Editing a nanobody against a bacterial DUF5615 domain-containing protein

Target sequence: MRFLVDECTGTRVADWLREEGYEVFSVYDQARGISDDVIINKAFDENWILITNDKDFGEKVHREKYPHRGIIFLRLQDERSTKILYI

Starting nanobody, numbered sequentially like the target: EVQLVESGGGLVQPGGSLRLSCAASGRTSGVILMGWYRQAPGKGRELVAGIDAGGINTGYADSVKGRFTISRDNAKNTLYLQMNSLRPEDTAVYYCAFIFFRADDGDPYLTRYWGQGTLVTVSS

Computed backbone of the complex, before any changes:
Amino acid sequence: MRFLVDECTGTRVADWLREEGYEVFSVYDQARGISDDVIINKAFDENWILITNDKDFGEKVHREKYPHRGIIFLRLQDERSTKILYI
Amino acid sequence: EVQLVESGGGLVQPGGSLRLSCAASGRTSGVILMGWYRQAPGKGRELVAGIDAGGINTGYADSVKGRFTISRDNAKNTLYLQMNSLRPEDTAVYYCAFIFFRADDGDPYLTRYWGQGTLVTVSS
């Protein structure tokens, strides 16, 4: 499994996954400032599982029916569980 | 917290098959990834197979591709590893792990919980 970690999720998640032996692309480390559309298309074209904590990002993927390999949404607030969406 | 108990290990001849199980109990909310790791004598612990919490994406170490299959049963809260065409070099203690999302003051990070392990011996 290969993970694309978006800019807002930050480097701790990306670094942890690399230490576990997963292949990781970190937007924060490697491609700061790229658009959501570029991130989504990269994840699909290059077979990355996208990790993001941005709910607007997930709603965009679902609403616009972008092709993807799976998206893991991290919810950061107050006792709410991590939500994983697959289309 | 979560407790993980592996089972299904044992002695098997080369070319044989085993199915490992990992029963999870306690708090499982927040899990994002699950996996099987192994540690052969005198070696470090290595990732063998992984599956995401949705059960859709899987990944395998090159040494086990085509021989091992990771799966899960959400209803029973159980992770499986089907091991076919076993070889002597597959001899190891096998551990399951669940990976959880957490945050410190809004700064996200991951953490992992281990089972106790189950021994697999492949020998004639």
């Amino acid at each position: 499994m290969r993970f694309l970690v978006d800019e807002c999720t930050g480097t701790r998640v990306a670094d942890w996954l690399r230490e576990e032996g997963y292949e990781v692309f970190s937007v924060y480390d490697q491609a700061r400032g790229i658009s959501d559309d570029v991130i989504i298309n990269k994840a699909f074209d290059e077979n990355w599982i996208l990790i993001t904590n941005d709910k607007d990002f997930g709603e965009k993927v679902h609403r616009e029916k972008y092709p993807h390999r799976g998206i893991i949404f991290l919810r950061l607030q107050d006792e709410r569980s991590t939500k994983i969406l697959y289309i | 917290e979560v407790q993980l108990v592996e089972s299904g290990g044992g002695l098997v001849q080369p070319g044989g098959s085993l199915r490992l199980s990992c029963a999870a109990s306690g708090r499982t909310s927040g899990v994002i990834l699950m996996g099987w790791y192994r540690q052969a004598p005198g070696k470090g612990r290595e990732l063998v197979a992984g599956i995401d919490a949705g059960g859709i994406n899987t990944g395998y170490a090159d040494s086990v591709k085509g021989r091992f299959t990771i799966s899960r049963d959400n209803a029973k809260n159980t992770l499986y590893l089907q091991m076919n065409s076993l070889r002597p070099e597959d001899t190891a203690v096998y551990y399951c792990a669940f990976i959880f999302f957490r945050a410190d003051d809004g700064d996200p990070y991951l953490t992992r919980y281990w089972g106790q392990g189950t021994l697999v011996t492949v020998s004639s």

All structures and binding effects here are computed rather than measured, and may be mistaken.

The starting nanobody is our first reference. Its Ile32, in CDR1, packs against target Ile72, and its Gly50, in CDR2, grazes target Met1. What do Ile32→Ala and Gly50→Trp do together?

Result: The variant ranks lower and has no reliable pose. Alanine may give up useful hydrophobic packing, or tryptophan may not fit.

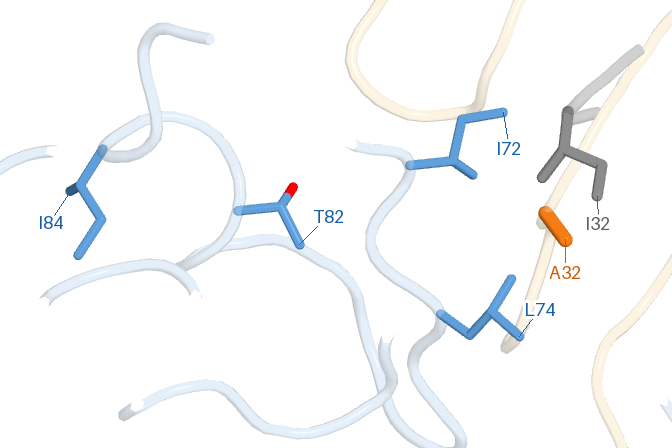
Ile32→Ala near target Ile72, Leu74, Thr82 and Ile84, with the old side chain gray, the new one orange and the target blue. Dashes in these pictures mark polar contacts in a single prediction; a bond that most other predictions lack is treated as absent in the text.

The next step combines Ser29→Asp in CDR1, Asp52→Val and Gly54→Arg in CDR2, and Ala103→Phe in CDR3. The first three old residues brush target Ser81, Met1 and Ile84 respectively, while Ala103 has no lasting contact. How does this set fare?

Result: Predicted binding is stronger, and this becomes the reference. Phe103 packs on target Leu76 and Arg54 on target Tyr86. Val52 lightly touches target Met1, Ile49, Ile72 and Tyr86, while Asp29 makes no steady contact. Covering hydrophobic surface and removing a charge beside it plausibly help, though no edit is isolated.

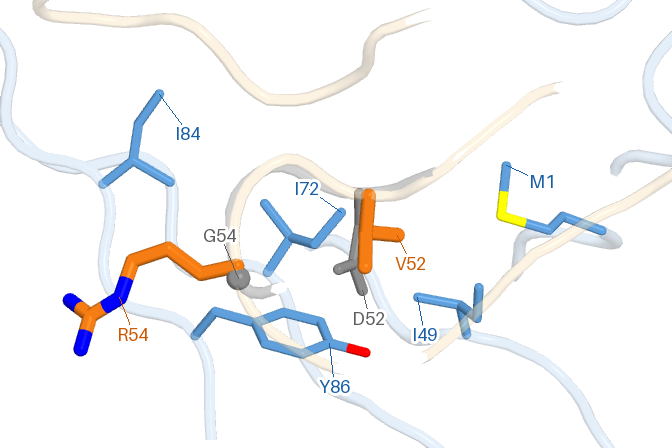
Asp52→Val and Gly54→Arg with target Met1, Ile49, Ile72, Ile84 and Tyr86.

Leu33 in CDR1 rests on target Phe3, and Leu110 in CDR3 on the target's helical Val13, Trp16 and Leu17. What follows from Leu33→Phe and Leu110→Ile?

Result: The design ranks far lower, with no dependable pose. All these side chains are hydrophobic, so shape is the likely issue: the larger ring, isoleucine's earlier branch, or both.

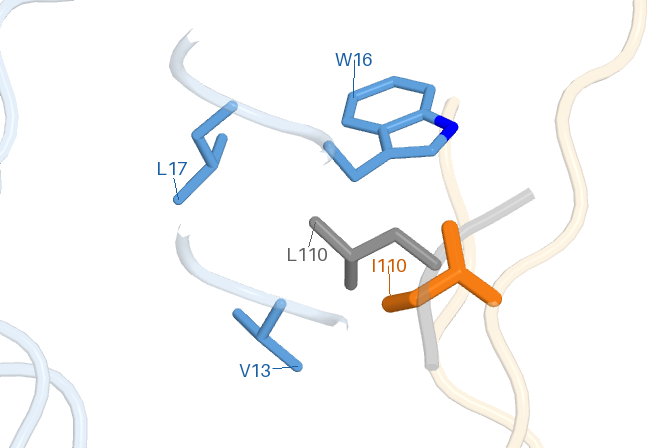
Leu110→Ile, overlaid on the reference pose, with target Val13, Trp16 and Leu17.

Now take Leu33→Ile and Leu110→Tyr at the same sites, plus Tyr109→Val and Thr111→Val in CDR3. Tyr109 lies against target Arg12, and Thr111 skims target Trp16. Where does this variant rank?

Result: It ranks about level, so the reference stays. The pose shifts: Ile33 reaches target Tyr22 as well as Phe3, and Tyr110 packs on target Trp16 and hydrogen-bonds to Glu20. Both valines contribute little contact, and binder Ile99 and Arg112 leave target Trp16. Gains and losses seem to cancel.

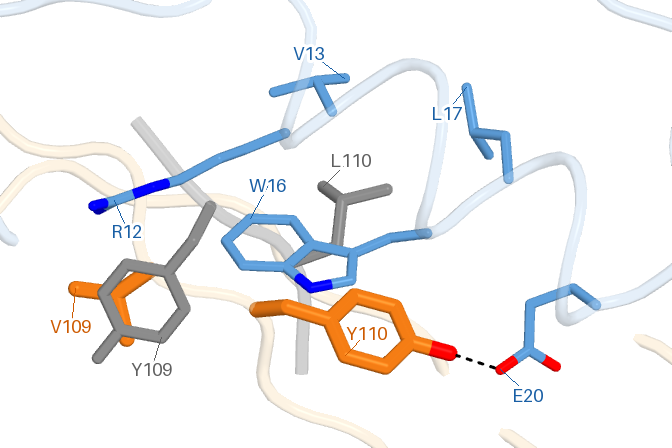
Leu110→Tyr and Tyr109→Val with target Arg12, Val13, Trp16, Leu17 and Glu20.

What does Leu33→Ile do alone, at the contact with target Phe3?

Result: It is predicted to be harmless, with no gain, and is not kept. Isoleucine still packs on target Phe3, suggesting that either branched shape serves.

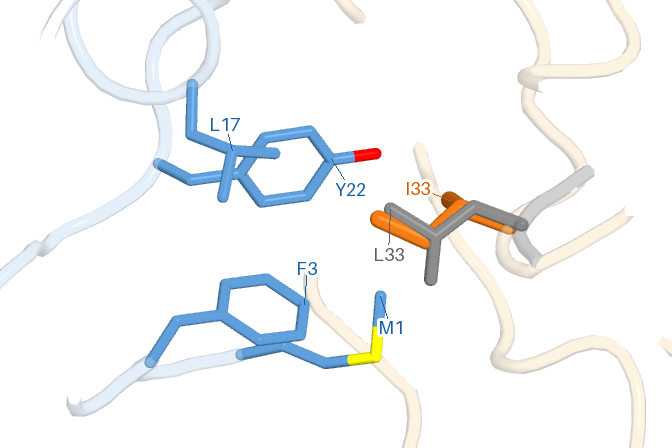
Leu33→Ile with target Met1, Phe3, Leu17 and Tyr22.

In CDR2, Asn57 packs on target Ile49 and hydrogen-bonds to the backbone of target Arg69, while Val52 and Thr58 lightly touch target Met1. What if Val52→Met, Asn57→Thr and Thr58→Ile accompany Leu110→Asn at the helix contact?

Result: Predicted binding is much weaker, and no pose is trustworthy. Polar asparagine seems ill suited to leucine's hydrophobic site, but the CDR2 edits may share responsibility.

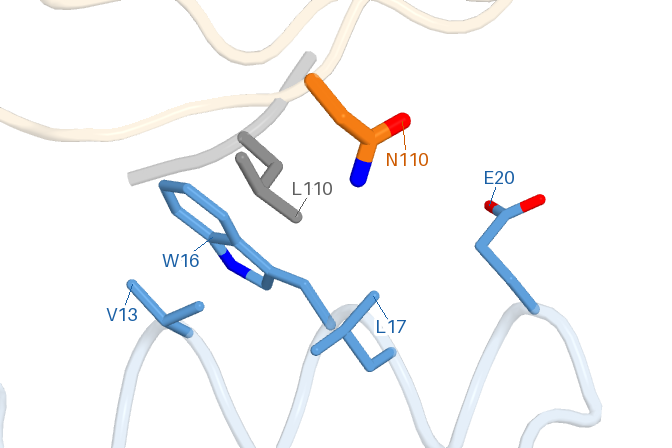
Leu110→Asn with target Val13, Trp16, Leu17 and Glu20.

Ile99 in CDR3 sits against target Trp16. How does Ile99→Phe compare?

Result: This edit is predicted to be harmful. Phe99 packs on target Glu20 instead of Trp16, and new contacts elsewhere do not compensate. The ring probably cannot occupy isoleucine's space beside the tryptophan.

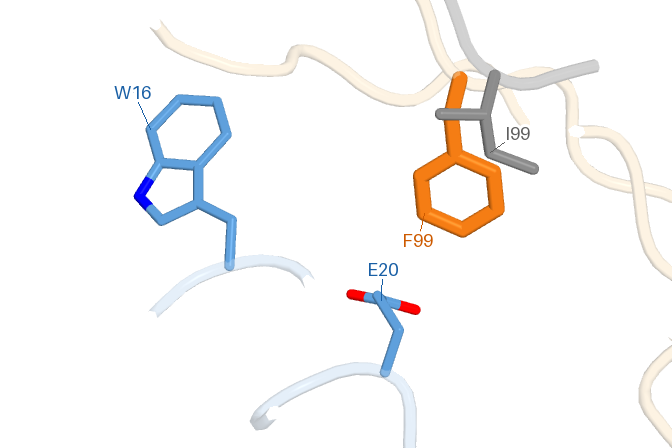
Ile99→Phe with target Trp16 and Glu20.

Gly30 in CDR1 only grazes target Ile84. Does Gly30→Asn matter?

Result: The variant ranks higher and becomes the reference. Asn30 has no steady target contact, although binder Pro108 gains packing on target Val13. Its own contacts do not explain the gain; replacing flexible glycine might steady the loop.

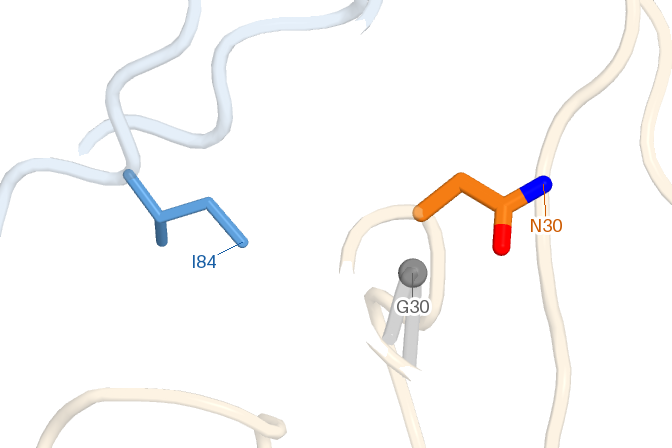
Gly30→Asn near target Ile84.

In this reference, Asp29 in CDR1 lies against target Gln77, and Ile56 in CDR2 against target Tyr86. What happens with Asp29→Ser and Ile56→Val?

Result: Predicted binding is essentially unchanged, and neither edit is kept. Ser29 brushes target Thr82 and Ile84, and Val56 loses steady contact, so both original contacts look dispensable.

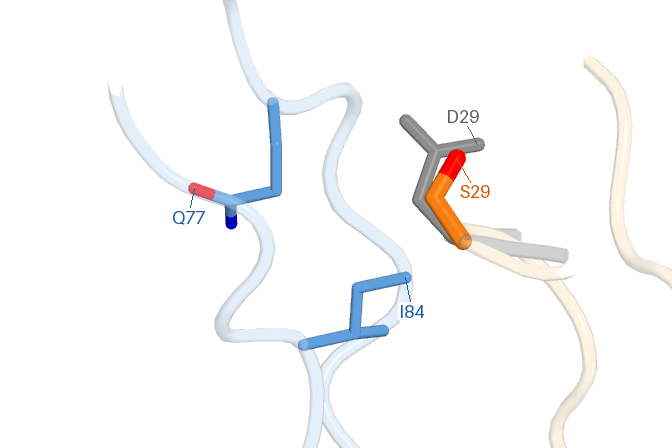
Asp29→Ser with target Gln77 and Ile84.

Asn57 now packs on target Met1, Ile49 and Tyr86, with hydrogen bonds to Tyr86 and the Arg69 backbone. Leu110 covers its helix patch and bonds through its backbone to target Trp16. What comes of Asn57→Asp with Leu110→Met?

Result: The pair is predicted to bind worse. Asp57 keeps target Met1 and Ile49 but loses its hydrogen bonds, perhaps because aspartate lacks asparagine's side-chain donor. Met110 loses target Leu17 and the backbone bond. Either loss could matter.

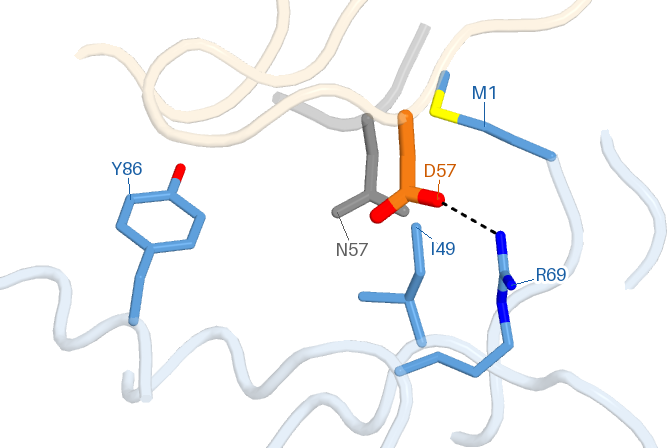
Asn57→Asp with target Met1, Ile49, Arg69 and Tyr86.

Consider Arg54→Phe and Asn57→Thr in CDR2, with Phe101→Leu and Asp107→Lys in CDR3. Beyond Asn57's bonds, this involves Arg54 on target Ile84, Phe101 on target Leu74 and Arg75, and Asp107 just touching target Arg12. What is the effect?

Result: The design ranks much lower. Phe54 retains target Ile84 and Leu101 retains target Leu74, but Thr57 makes neither hydrogen bond, and Lys107 puts a positive charge near target Arg12. The lost bonds and charge repulsion are plausible causes.

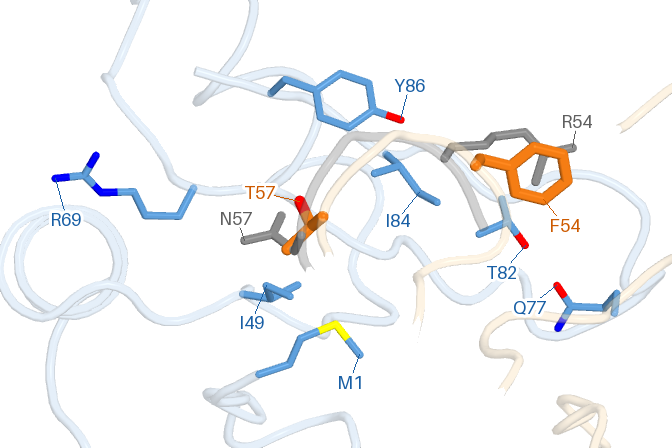
Asn57→Thr and Arg54→Phe with target residues including Ile49, Arg69, Ile84 and Tyr86.

Arg112 in CDR3 packs on target Trp16 and forms a salt bridge with Glu20, while Gly59 in CDR2 skims target Met1. How do Arg112→Gly and Gly59→Pro fare alongside Arg54→Ser and Asn57→His, at the CDR2 contacts just described?

Result: They are predicted to be very harmful together, leaving no convincing pose. Glycine cannot replace arginine's packing or charge, and proline may distort CDR2, but the causes cannot be separated.

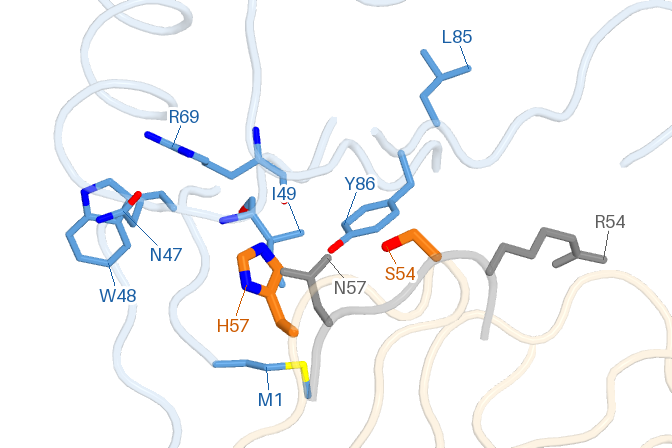
Asn57→His and Arg54→Ser, overlaid on the reference pose, with target residues including Met1, Ile49, Arg69 and Tyr86.

In CDR1, Arg27 grazes target Leu76, Asp29 meets target Gln77 and Leu33 meets target Phe3. In CDR3, Asp104 forms a salt bridge with target Arg12. What about Arg27→Tyr, Asp29→Glu, Leu33→Met and Asp104→Asn?

Result: The ranking hardly moves, and the reference stands. Tyr27 has no steady contact, Glu29 packs on target Thr82, and Met33 spans target Phe3 and Tyr22. Asn104 gives up the salt bridge, which is either dispensable or offset by the new packing.

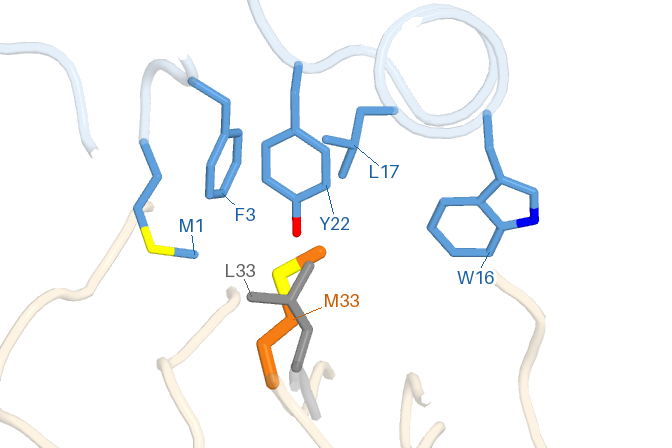
Leu33→Met with target Met1, Phe3, Trp16, Leu17 and Tyr22.

Gly55 in CDR2 lightly touches target Tyr86, and Tyr109 in CDR3 rests on target Arg12. How do Gly55→Tyr and Tyr109→Arg play out?

Result: Predicted binding is weaker. Tyr55 packs on target Gly70, Ile71 and Tyr86 and bonds to the backbone of Ile71 and Ile87, while Arg109 moves to target Trp16. The pose shifts, however, costing binder Ile99 its Trp16 contact and Asp104 its salt bridge. These losses may outweigh the added contacts.

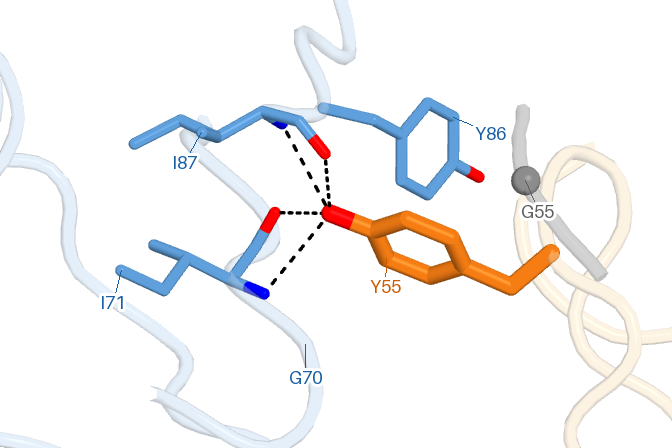
Gly55→Tyr with target Gly70, Ile71, Tyr86 and Ile87.

Gly50 in CDR2 brushes target Met1 and Tyr22, while Phe101 in CDR3 packs on target Leu74 and Arg75. What do Gly50→Asn and Phe101→Ala bring?

Result: This variant is predicted to bind better and becomes the reference. Asn50 packs on target Met1 and hydrogen-bonds to Tyr22, and binder Leu33 and Val52 also settle against Met1. Ala101 only grazes target Leu74, and binder Tyr37 loses its bond to target Glu20. The closer fit around Met1 may explain the gain, though neither edit is tested alone.

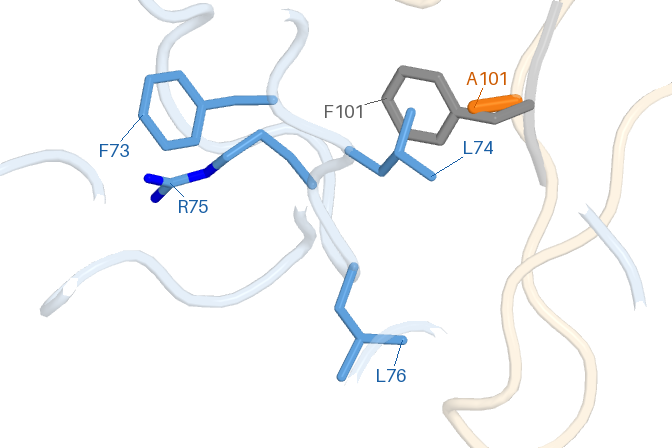
Phe101→Ala with target Phe73, Leu74, Arg75 and Leu76.

Arg27 in CDR1 now has no steady contact. In CDR2, Val52 packs on target Met1 and Gly55 skims target Tyr86, and in CDR3, Pro108 sits on target Thr9 and Val13. Where do Arg27→Asp, Val52→Ala, Gly55→Arg and Pro108→Met lead?

Result: The design ranks far lower. Asp27 stays free, and Arg55 gains packing on target Gly70 and Tyr86 and a bond to the Ile87 backbone. But Ala52 loosens from target Met1, Met108 moves to target Leu74, and binder Asp104 loses its salt bridge. Removing proline may unsettle CDR3.

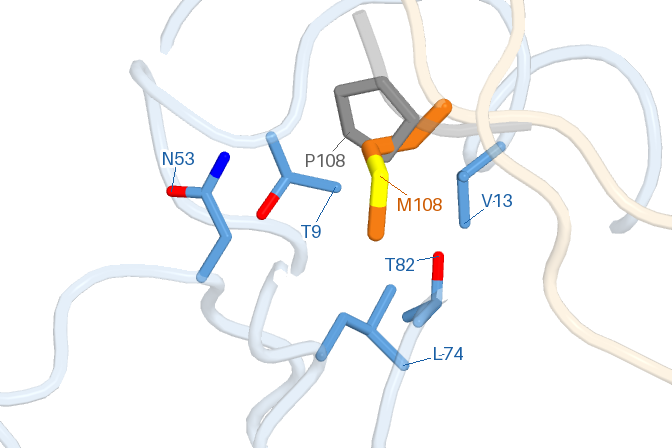
Pro108→Met with target Thr9, Val13, Asn53, Leu74 and Thr82.

The best design overall carries Ser29→Asp, Gly30→Asn, Gly50→Asn, Asp52→Val, Gly54→Arg, Phe101→Ala and Ala103→Phe. It ranks far higher than the start, with moderate confidence in its predicted interface.

Final sequence: EVQLVESGGGLVQPGGSLRLSCAASGRTDNVILMGWYRQAPGKGRELVANIVARGINTGYADSVKGRFTISRDNAKNTLYLQMNSLRPEDTAVYYCAFIFARFDDGDPYLTRYWGQGTLVTVSS

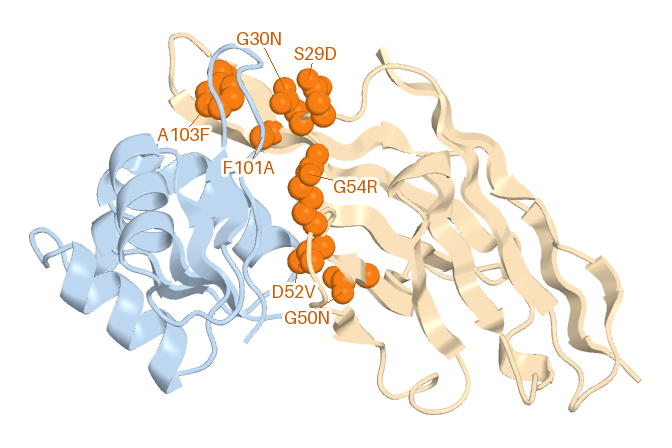
The final complex, with the target pale blue, the binder pale orange and side chains that differ from the start as orange spheres.

The predictions favor a binder that covers the target's Val13, Trp16 and Leu17 with Ile99, Pro108 and Leu110, flanked by complementary charges: Arg112 for target Glu20, and aspartates at 104 and 107 for target Arg12. Around target Met1 and Phe3, they favor a medium-sized hydrophobic residue at 33, valine at 52 and asparagine at 50. Binder Asn57 supplies a hydrogen bond to the target's Arg69 backbone, Ile32 covers target Ile72, and Phe103 covers target Leu74 to Leu76, while position 101 can be small.

The predictions argue against phenylalanine at 99. Less certainly, since these edits come in groups, they discourage replacing Asn57, putting isoleucine, methionine or asparagine at 110, adding bulky residues at 50 or 55, and placing positive charge near target Arg12.